The target is a bacterial DUF493 domain-containing protein.

Target sequence: MEETENKLHLEYPCAWIYKIIGTDEDEMRMAIDEIIQDRNCLVTFSRSSRNNSYRCLNVEVIVESESHRQTLYELLKAHRAIKIIL

Starting nanobody, numbered sequentially along its chain: QVQLQESGGGLVQPGGSLRLSCAASGDVSSIQNMGWYRQSPGKQRELVATIGVLGLTAHVYSVKGRFTISRENAKNAWYLQMNSLKPEDTGVYYCHANLEGGRSSWGQGTQVTVSS

Predicted starting complex, target first:
Amino acid sequence: MEETENKLHLEYPCAWIYKIIGTDEDEMRMAIDEIIQDRNCLVTFSRSSRNNSYRCLNVEVIVESESHRQTLYELLKAHRAIKIIL
Amino acid sequence: QVQLQESGGGLVQPGGSLRLSCAASGDVSSIQNMGWYRQSPGKQRELVATIGVLGLTAHVYSVKGRFTISRENAKNAWYLQMNSLKPEDTGVYYCHANLEGGRSSWGQGTQVTVSS
């Protein structure tokens, strides 16, 4: 049954998107630069809240392994410029 | 449920070109990224190229400069343009998608044969 239940198996390397939400886009972009560090990523604006209180950015990056993917997630989650990571 | 269908494989001489296509149907909004893999006889399946939904691409070193992965906007279709083919590129090429929830979907594969 394992061969029919590969639902948690991701193939690496792959392109992965983190969706992050914060209040200051410049600080969020600085956080991305600090954490990702490599040029092999794309950052796009997704949307803002009704009153421009929040910014949502999409960060697409090539992740090399599950450990790499999880490490980037935890670093983004912990950064003070990032209020929510989806 | 995402279904992937490859096409475009075949027999080609060294130095030739092929374009593989992958069409996705079903719950296509669940696709997080796409990749092309290949499996040569007696070897493990290996990544050839990957592309994200925002367009970031990566290719393995052995095909860099010869193969190009791409996506056609709004068609849920992906392509692998293969140029300057070599006998070592022979194998079954699979389209693959990582889906929401850490799941994945594979196509059934398309044979590429580069005969000397």
């Amino acid at each position: 049954m394992e061969e029919t239940e590969n639902k948690l198996h991701l193939e690496y390397p792959c392109a992965w998107i983190y969706k992050i939400i914060g209040t200051d886009e410049d600080e969020m972009r600085m956080a991305i630069d600090e954490i990702i560090q490599d040029r092999n990523c794309l950052v796009t604006f997704s949307r803002s809240s009704r009153n421009n209180s929040y910014r949502c950015l999409n960060v697409e990056v090539i992740v090399e392994s599950e450990s790499h993917r999880q490490t980037l997630y935890e670093l983004l989650k912990a950064h003070r410029a990032i209020k929510i990571i989806l | 449920q995402v279904q992937l269908q490859e096409s475009g494989g075949g027999l080609v001489q060294p130095g030739g070109s092929l374009r593989l296509s992958c069409a996705a149907s079903g719950d296509v909004s669940s696709i997080q990224n796409m990749g092309w893999y290949r499996q040569s006889p007696g070897k493990q399946r290996e990544l050839v190229a990957t592309i994200g939904v925002l367009g970031l691409t990566a290719h393995v070193y052995s095909v860099k400069g010869r193969f190009t992965i791409s996506r056609e906007n709004a068609k849920n279709a992906w392509y692998l343009q293969m140029n300057s083919l070599k006998p070592e590129d022979t194998g079954v090429y699979y389209c693959h998608a990582n889906l929401e929830g850490g799941r994945s979907s594979w196509g059934q594969g398309t044979q590429v044969t580069v005969s000397s």

All structures and outcomes described here are computed from models of the binding interface, not measured.

Round 1. What does R103P+S104G, in the binder's CDR3, do to the starting design?

Prediction: The variant scores about level with it, so the starting design remains the running best. R103 only grazes target L10, and proline keeps no lasting contact, while position 104 brushes target H9 as either serine or glycine. A backbone hydrogen bond between binder G102 and target H9 disappears, which suggests that this part of the loop can give up a contact at little net cost.

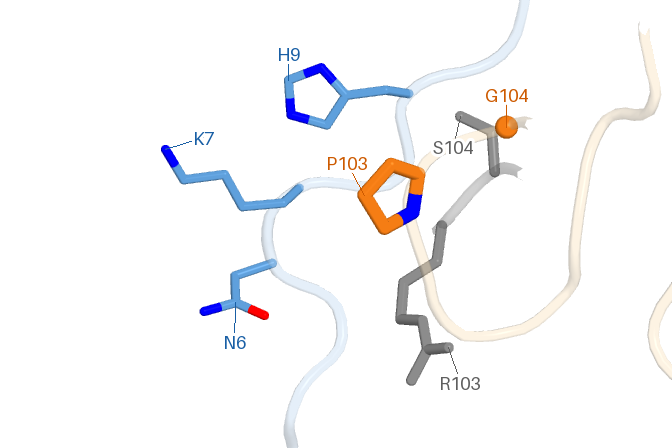
R103P+S104G beside target N6, K7 and H9, with old side chains in gray, new ones in orange and target residues in blue. Each close-up shows one of several predicted models, with close polar atoms joined by dashes; the text follows the consensus of the predictions, so the two can differ.

Round 2. How does the binder fare with L56E in CDR2?

Prediction: The calculation strongly disfavors it, and L56 stays. The leucine lies against target N40, C41, L42, E60, V61 and I62, and its backbone hydrogen-bonds to E60. With glutamate, the model cannot place the binder reliably. A negative charge is probably ill suited to a partly hydrophobic patch that already has an acidic residue in it.

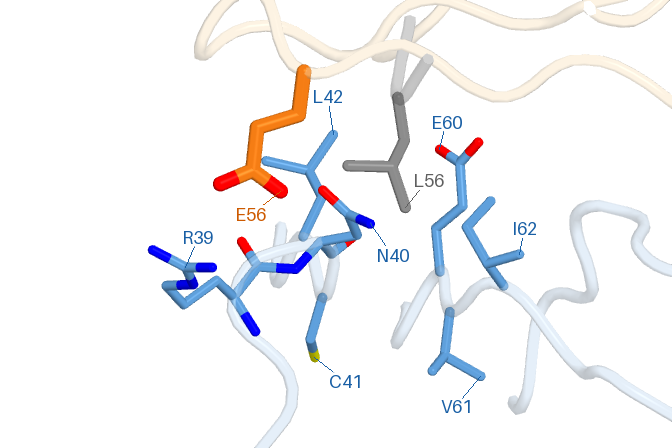
L56E among target R39, N40, C41, L42, E60, V61 and I62.

Round 3. What follows from N98Y in CDR3?

Prediction: This variant is expected to be a weaker binder and is set aside. N98 rests against target L10, whereas the tyrosine version has no dependable bound arrangement. The aromatic ring may be too large for the space asparagine occupies, though the uncertain structure cannot confirm that.

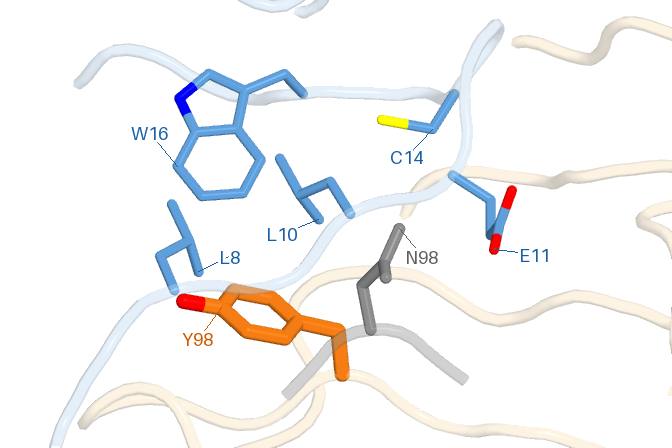
N98Y with target L8, L10, E11, C14 and W16.

Round 4. How does A58Y, in CDR2, compare with the running best?

Prediction: It is a predicted gain, and A58Y is carried forward. Both alanine and tyrosine sit against I62, on a target strand. Since the partner is unchanged, a plausible reading is that the ring covers this hydrophobic side chain more fully than a methyl group can.

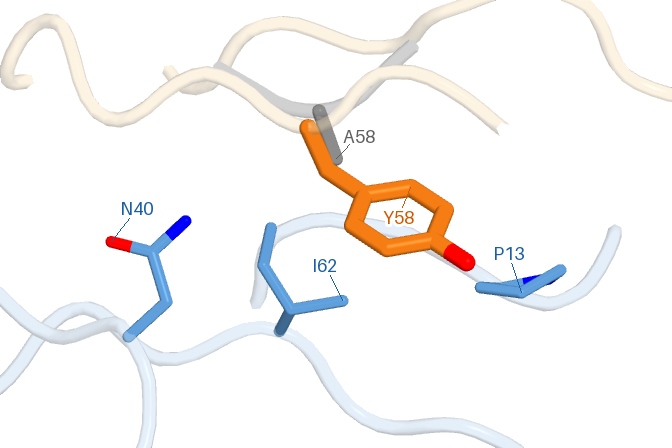
A58Y with target P13, N40 and I62.

Round 5. With Y58 in place, what is the effect of Q32L in CDR1?

Prediction: The substitution is computed to be favorable and joins the running best. Glutamine makes only glancing contact with target A15 and W16, while leucine settles against W16. A nonpolar side chain likely suits the broad indole ring better than a polar amide does.

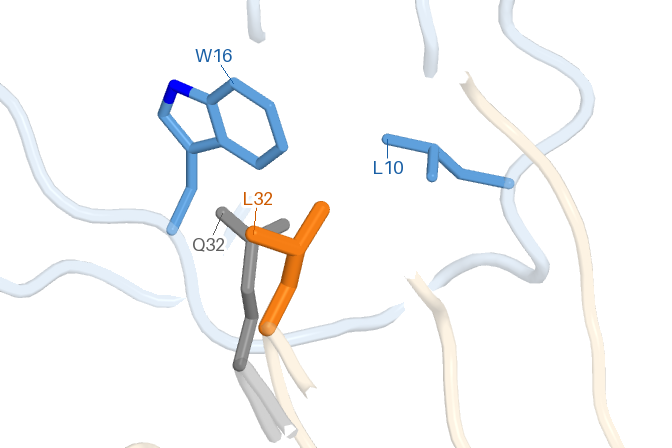
Q32L near target L10 and W16.

Round 6. What happens when N98R puts a positive charge in CDR3?

Prediction: The variant scores below the running best, so N98 is retained. In the running best, asparagine touches target L10 and E11 and hydrogen-bonds to the E11 backbone. Arginine instead forms a salt bridge with E11 and leans on target W16, but it also comes close to the positive charge of target R69. Elsewhere, binder N33 loses contact with target C14, and binder H96 and W106 both lose target E11. The salt bridge apparently cannot pay for the repulsion and the disturbed neighbors.

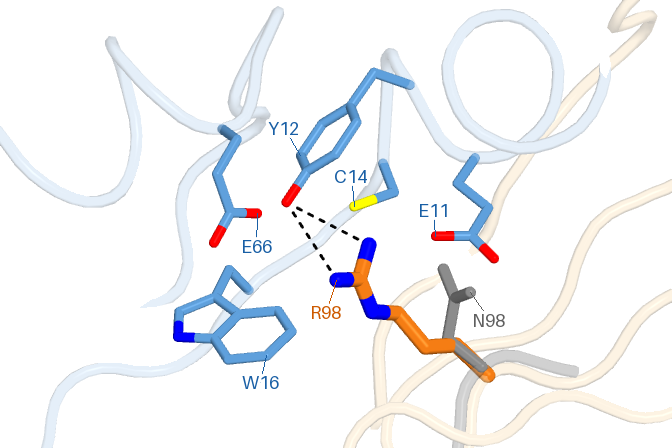
N98R with target E11, Y12, C14, W16 and E66, the old binder superimposed on the new pose.

Round 7. What comes of V53A+R103P, which alters CDR2 and CDR3 together?

Prediction: The pair is favored by the calculation, and both substitutions are kept. Position 53 hydrogen-bonds to target E60 through its backbone, which alanine does as valine did. Neither arginine nor proline at 103 holds a persistent contact, and binder N33 stops resting against target A15. These contacts do not explain the gain, and neither substitution can be credited alone.

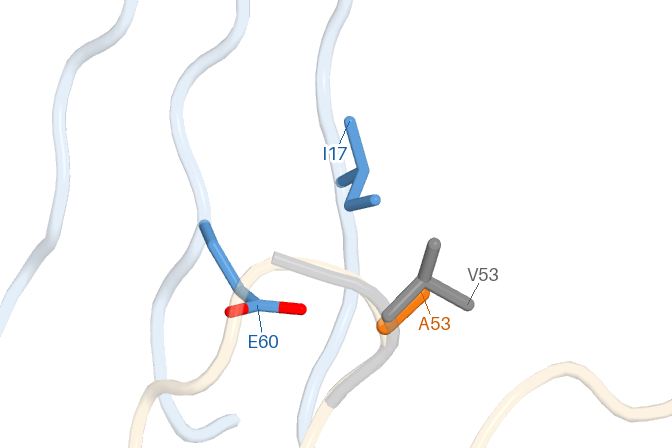
V53A beside target I17 and E60.

Round 8. Where does L32E+N98S, in CDR1 and CDR3, leave the design?

Prediction: The result is a large predicted loss, and neither substitution is adopted. By this stage L32 only skims target L8, L10 and W16, while N98 touches L10 and bonds to the backbone of target E11. Neither replacement stays in touch with the target, and binder L54 loses its contact with target N58. Serine may be too short to stand in for asparagine, and glutamate may suit the nonpolar surroundings poorly, but their shares of the loss cannot be separated.

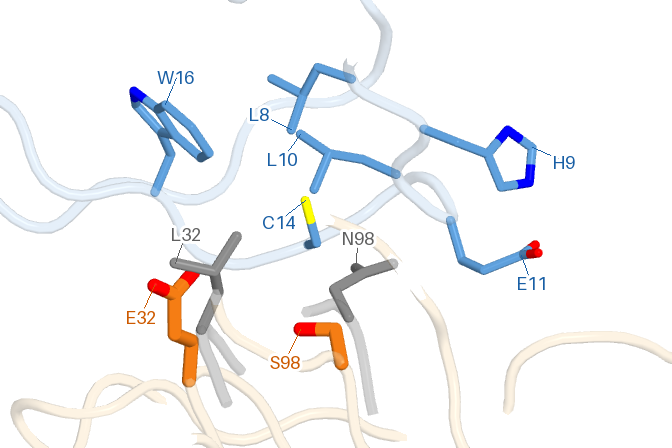
L32E+N98S with target L8, H9, L10, E11, C14 and W16.

Round 9. How does the calculation treat N98W?

Prediction: It scores far below the running best and is dropped. Asparagine offers a contact with target L10 and a hydrogen bond to the target E11 backbone, whereas the tryptophan variant yields no trustworthy placement. As with tyrosine, a bulky ring seems a poor replacement for the small amide.

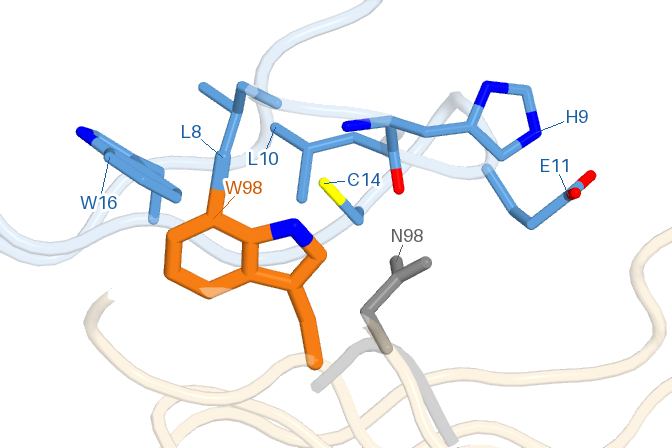
N98W with target L8, H9, L10, E11, C14 and W16.

Round 10. What does the charge reversal E100R do in CDR3?

Prediction: The computed result is essentially unchanged, and the running best keeps E100. Either side chain makes only marginal contact with target L8. The position appears to lie at the rim of the interface, where the sign of the charge matters little.

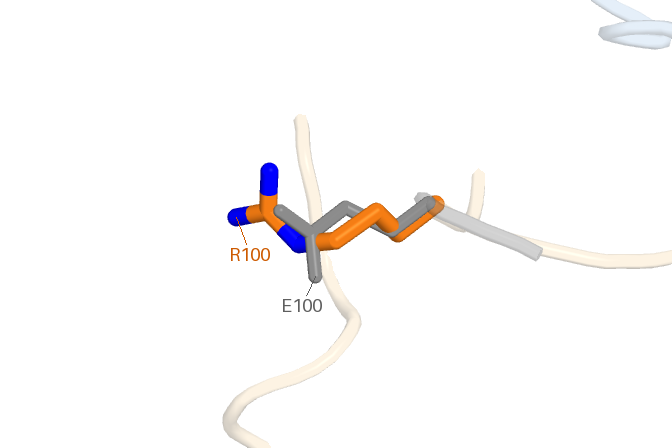
E100R, with no target residue near enough to be drawn.

Round 11. What is expected from G52N in CDR2?

Prediction: A much weaker binder is expected, so glycine remains. G52 lightly touches target A15 and E60, and with asparagine the binding arrangement becomes uncertain. This glycine comes just before binder residues 53 to 56, whose backbone hydrogen-bonds to target E60. A side chain here could crowd the target or distort that turn.

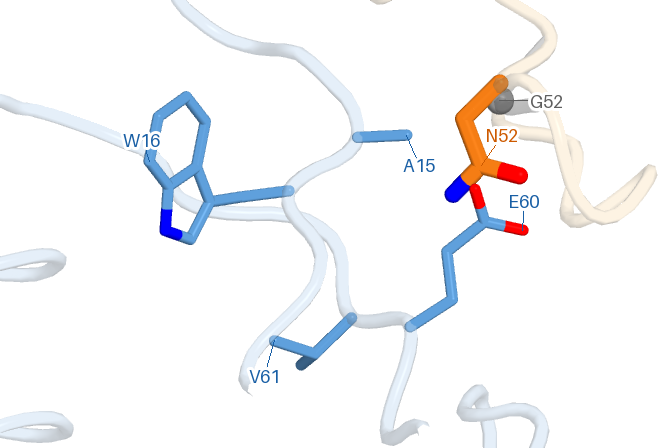
G52N with target A15, W16, E60 and V61, the variant superimposed on the earlier design's pose.

Round 12. How does G52K fare at the same position?

Prediction: It is computed to be highly unfavorable and is not kept. In place of glycine's light contact with target A15 and E60, there is again no reliable complex to inspect. Large losses with both a neutral amide and a flexible cation point toward limited room, or a backbone shape that needs glycine, more than toward charge.

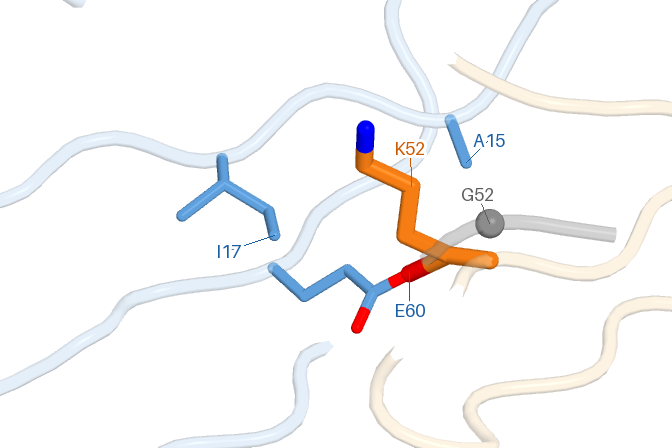
G52K near target A15, I17 and E60.

Round 13. What changes when Y58L exchanges an aromatic side chain for an aliphatic one in CDR2?

Prediction: The calculation has no clear preference, and Y58 stays. Leucine preserves the contact with target I62 and also reaches target P13, without evident benefit. Taken with round 4, this suggests that the position rewards hydrophobic bulk beyond alanine but does not require a ring.

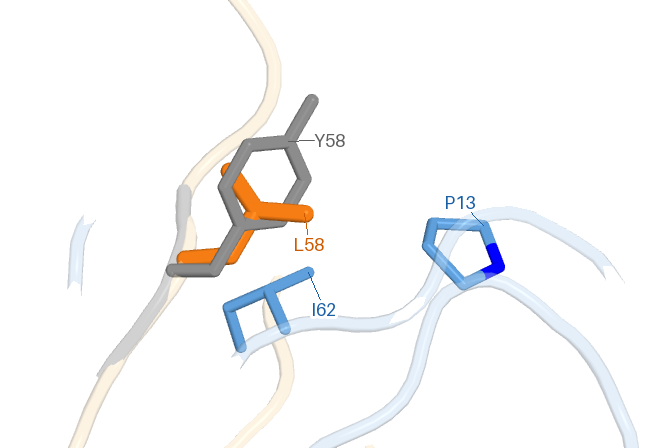
Y58L beside target P13 and I62.

Round 14. What is the effect of N98D, which swaps an amide for a carboxylate of similar size?

Prediction: The substitution is disfavored by the calculation, leaving the running best as it is. Aspartate retains both the contact with target L10 and a hydrogen bond to the target E11 backbone, so the contacts alone do not account for the loss. The negative charge may be costly to bury, particularly near the acidic side chain of E11.

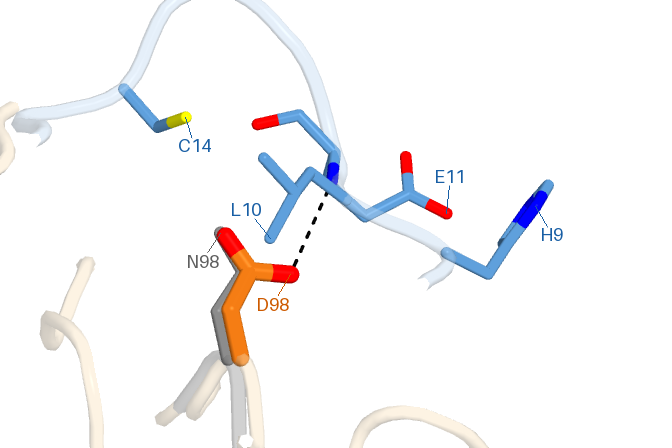
N98D with target H9, L10, E11 and C14.

Round 15. How does the design respond to T50L in CDR2?

Prediction: The variant scores above the running best and takes its place. Threonine only brushes target P13, C14, A15 and I62, whereas leucine nestles against P13, C14 and I62. Binder N33 also regains its contact with target A15. The longer, nonpolar side chain probably fills a hydrophobic space that threonine leaves partly empty.

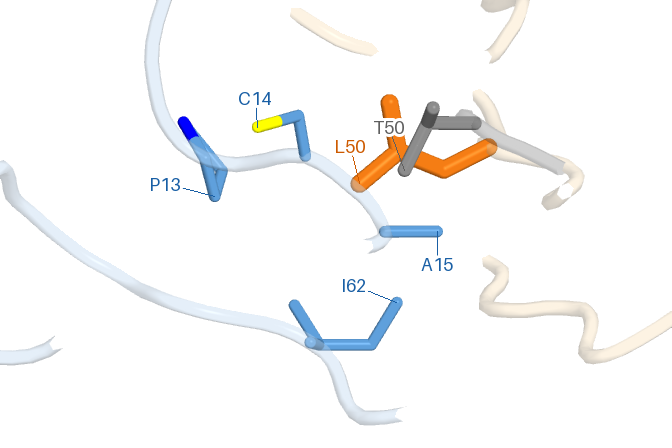
T50L among target P13, C14, A15 and I62.

Round 16. With L50 in place, what does N98F do?

Prediction: It brings a large predicted loss and is discarded. N98 lies against target L10 and E11 and bonds to the E11 backbone, but phenylalanine holds no consistent contact. Binder L50 also comes away from target P13 and I62. The ring cannot supply the hydrogen bond, and its bulk may shift the binder enough to loosen CDR2.

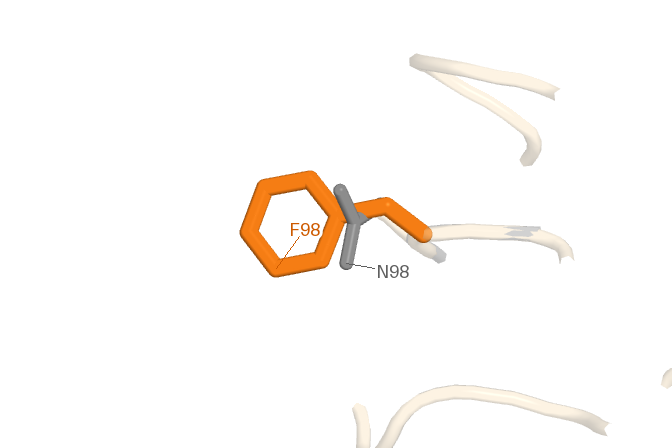
N98F, with the old binder superimposed on the new pose and no target residue near enough to be drawn.

The best design overall is that of round 15, carrying Q32L+T50L+V53A+A58Y+R103P. It scores far above the starting nanobody, and its interface is predicted with confidence.

Final sequence: QVQLQESGGGLVQPGGSLRLSCAASGDVSSILNMGWYRQSPGKQRELVALIGALGLTYHVYSVKGRFTISRENAKNAWYLQMNSLKPEDTGVYYCHANLEGGPSSWGQGTQVTVSS

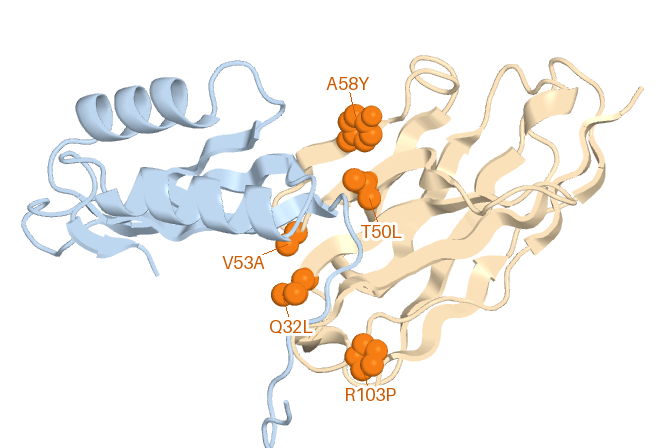
The whole final complex, with the target in pale blue, the binder in pale orange and the side chains that differ from the start as orange spheres.

Against this target, the predictions favor a CDR2 that combines backbone hydrogen bonds with hydrophobic cover. The backbone of binder residues 53 to 56 engages target E60, and that of binder T57 engages target N40. Binder L54 covers target I17, while L56, a leucine at 50 and a tyrosine or leucine at 58 gather around target I62. Binder L47 and L50 meet target P13. In CDR1, N33 bonds to the target A15 backbone, and leucine is preferred to glutamine at 32, although its close contact with target W16 does not persist.

In CDR3, the predictions favor a small, neutral amide at 98, where asparagine bonds to the backbone of target E11 while binder H96 and W106 rest against the same residue. Positions 100, 103 and 104 appear more tolerant. The calculations argue against aromatic or charged residues at 98, against glutamate at 56, against the pair L32E+N98S, and against replacing G52 with a side chain such as asparagine or lysine.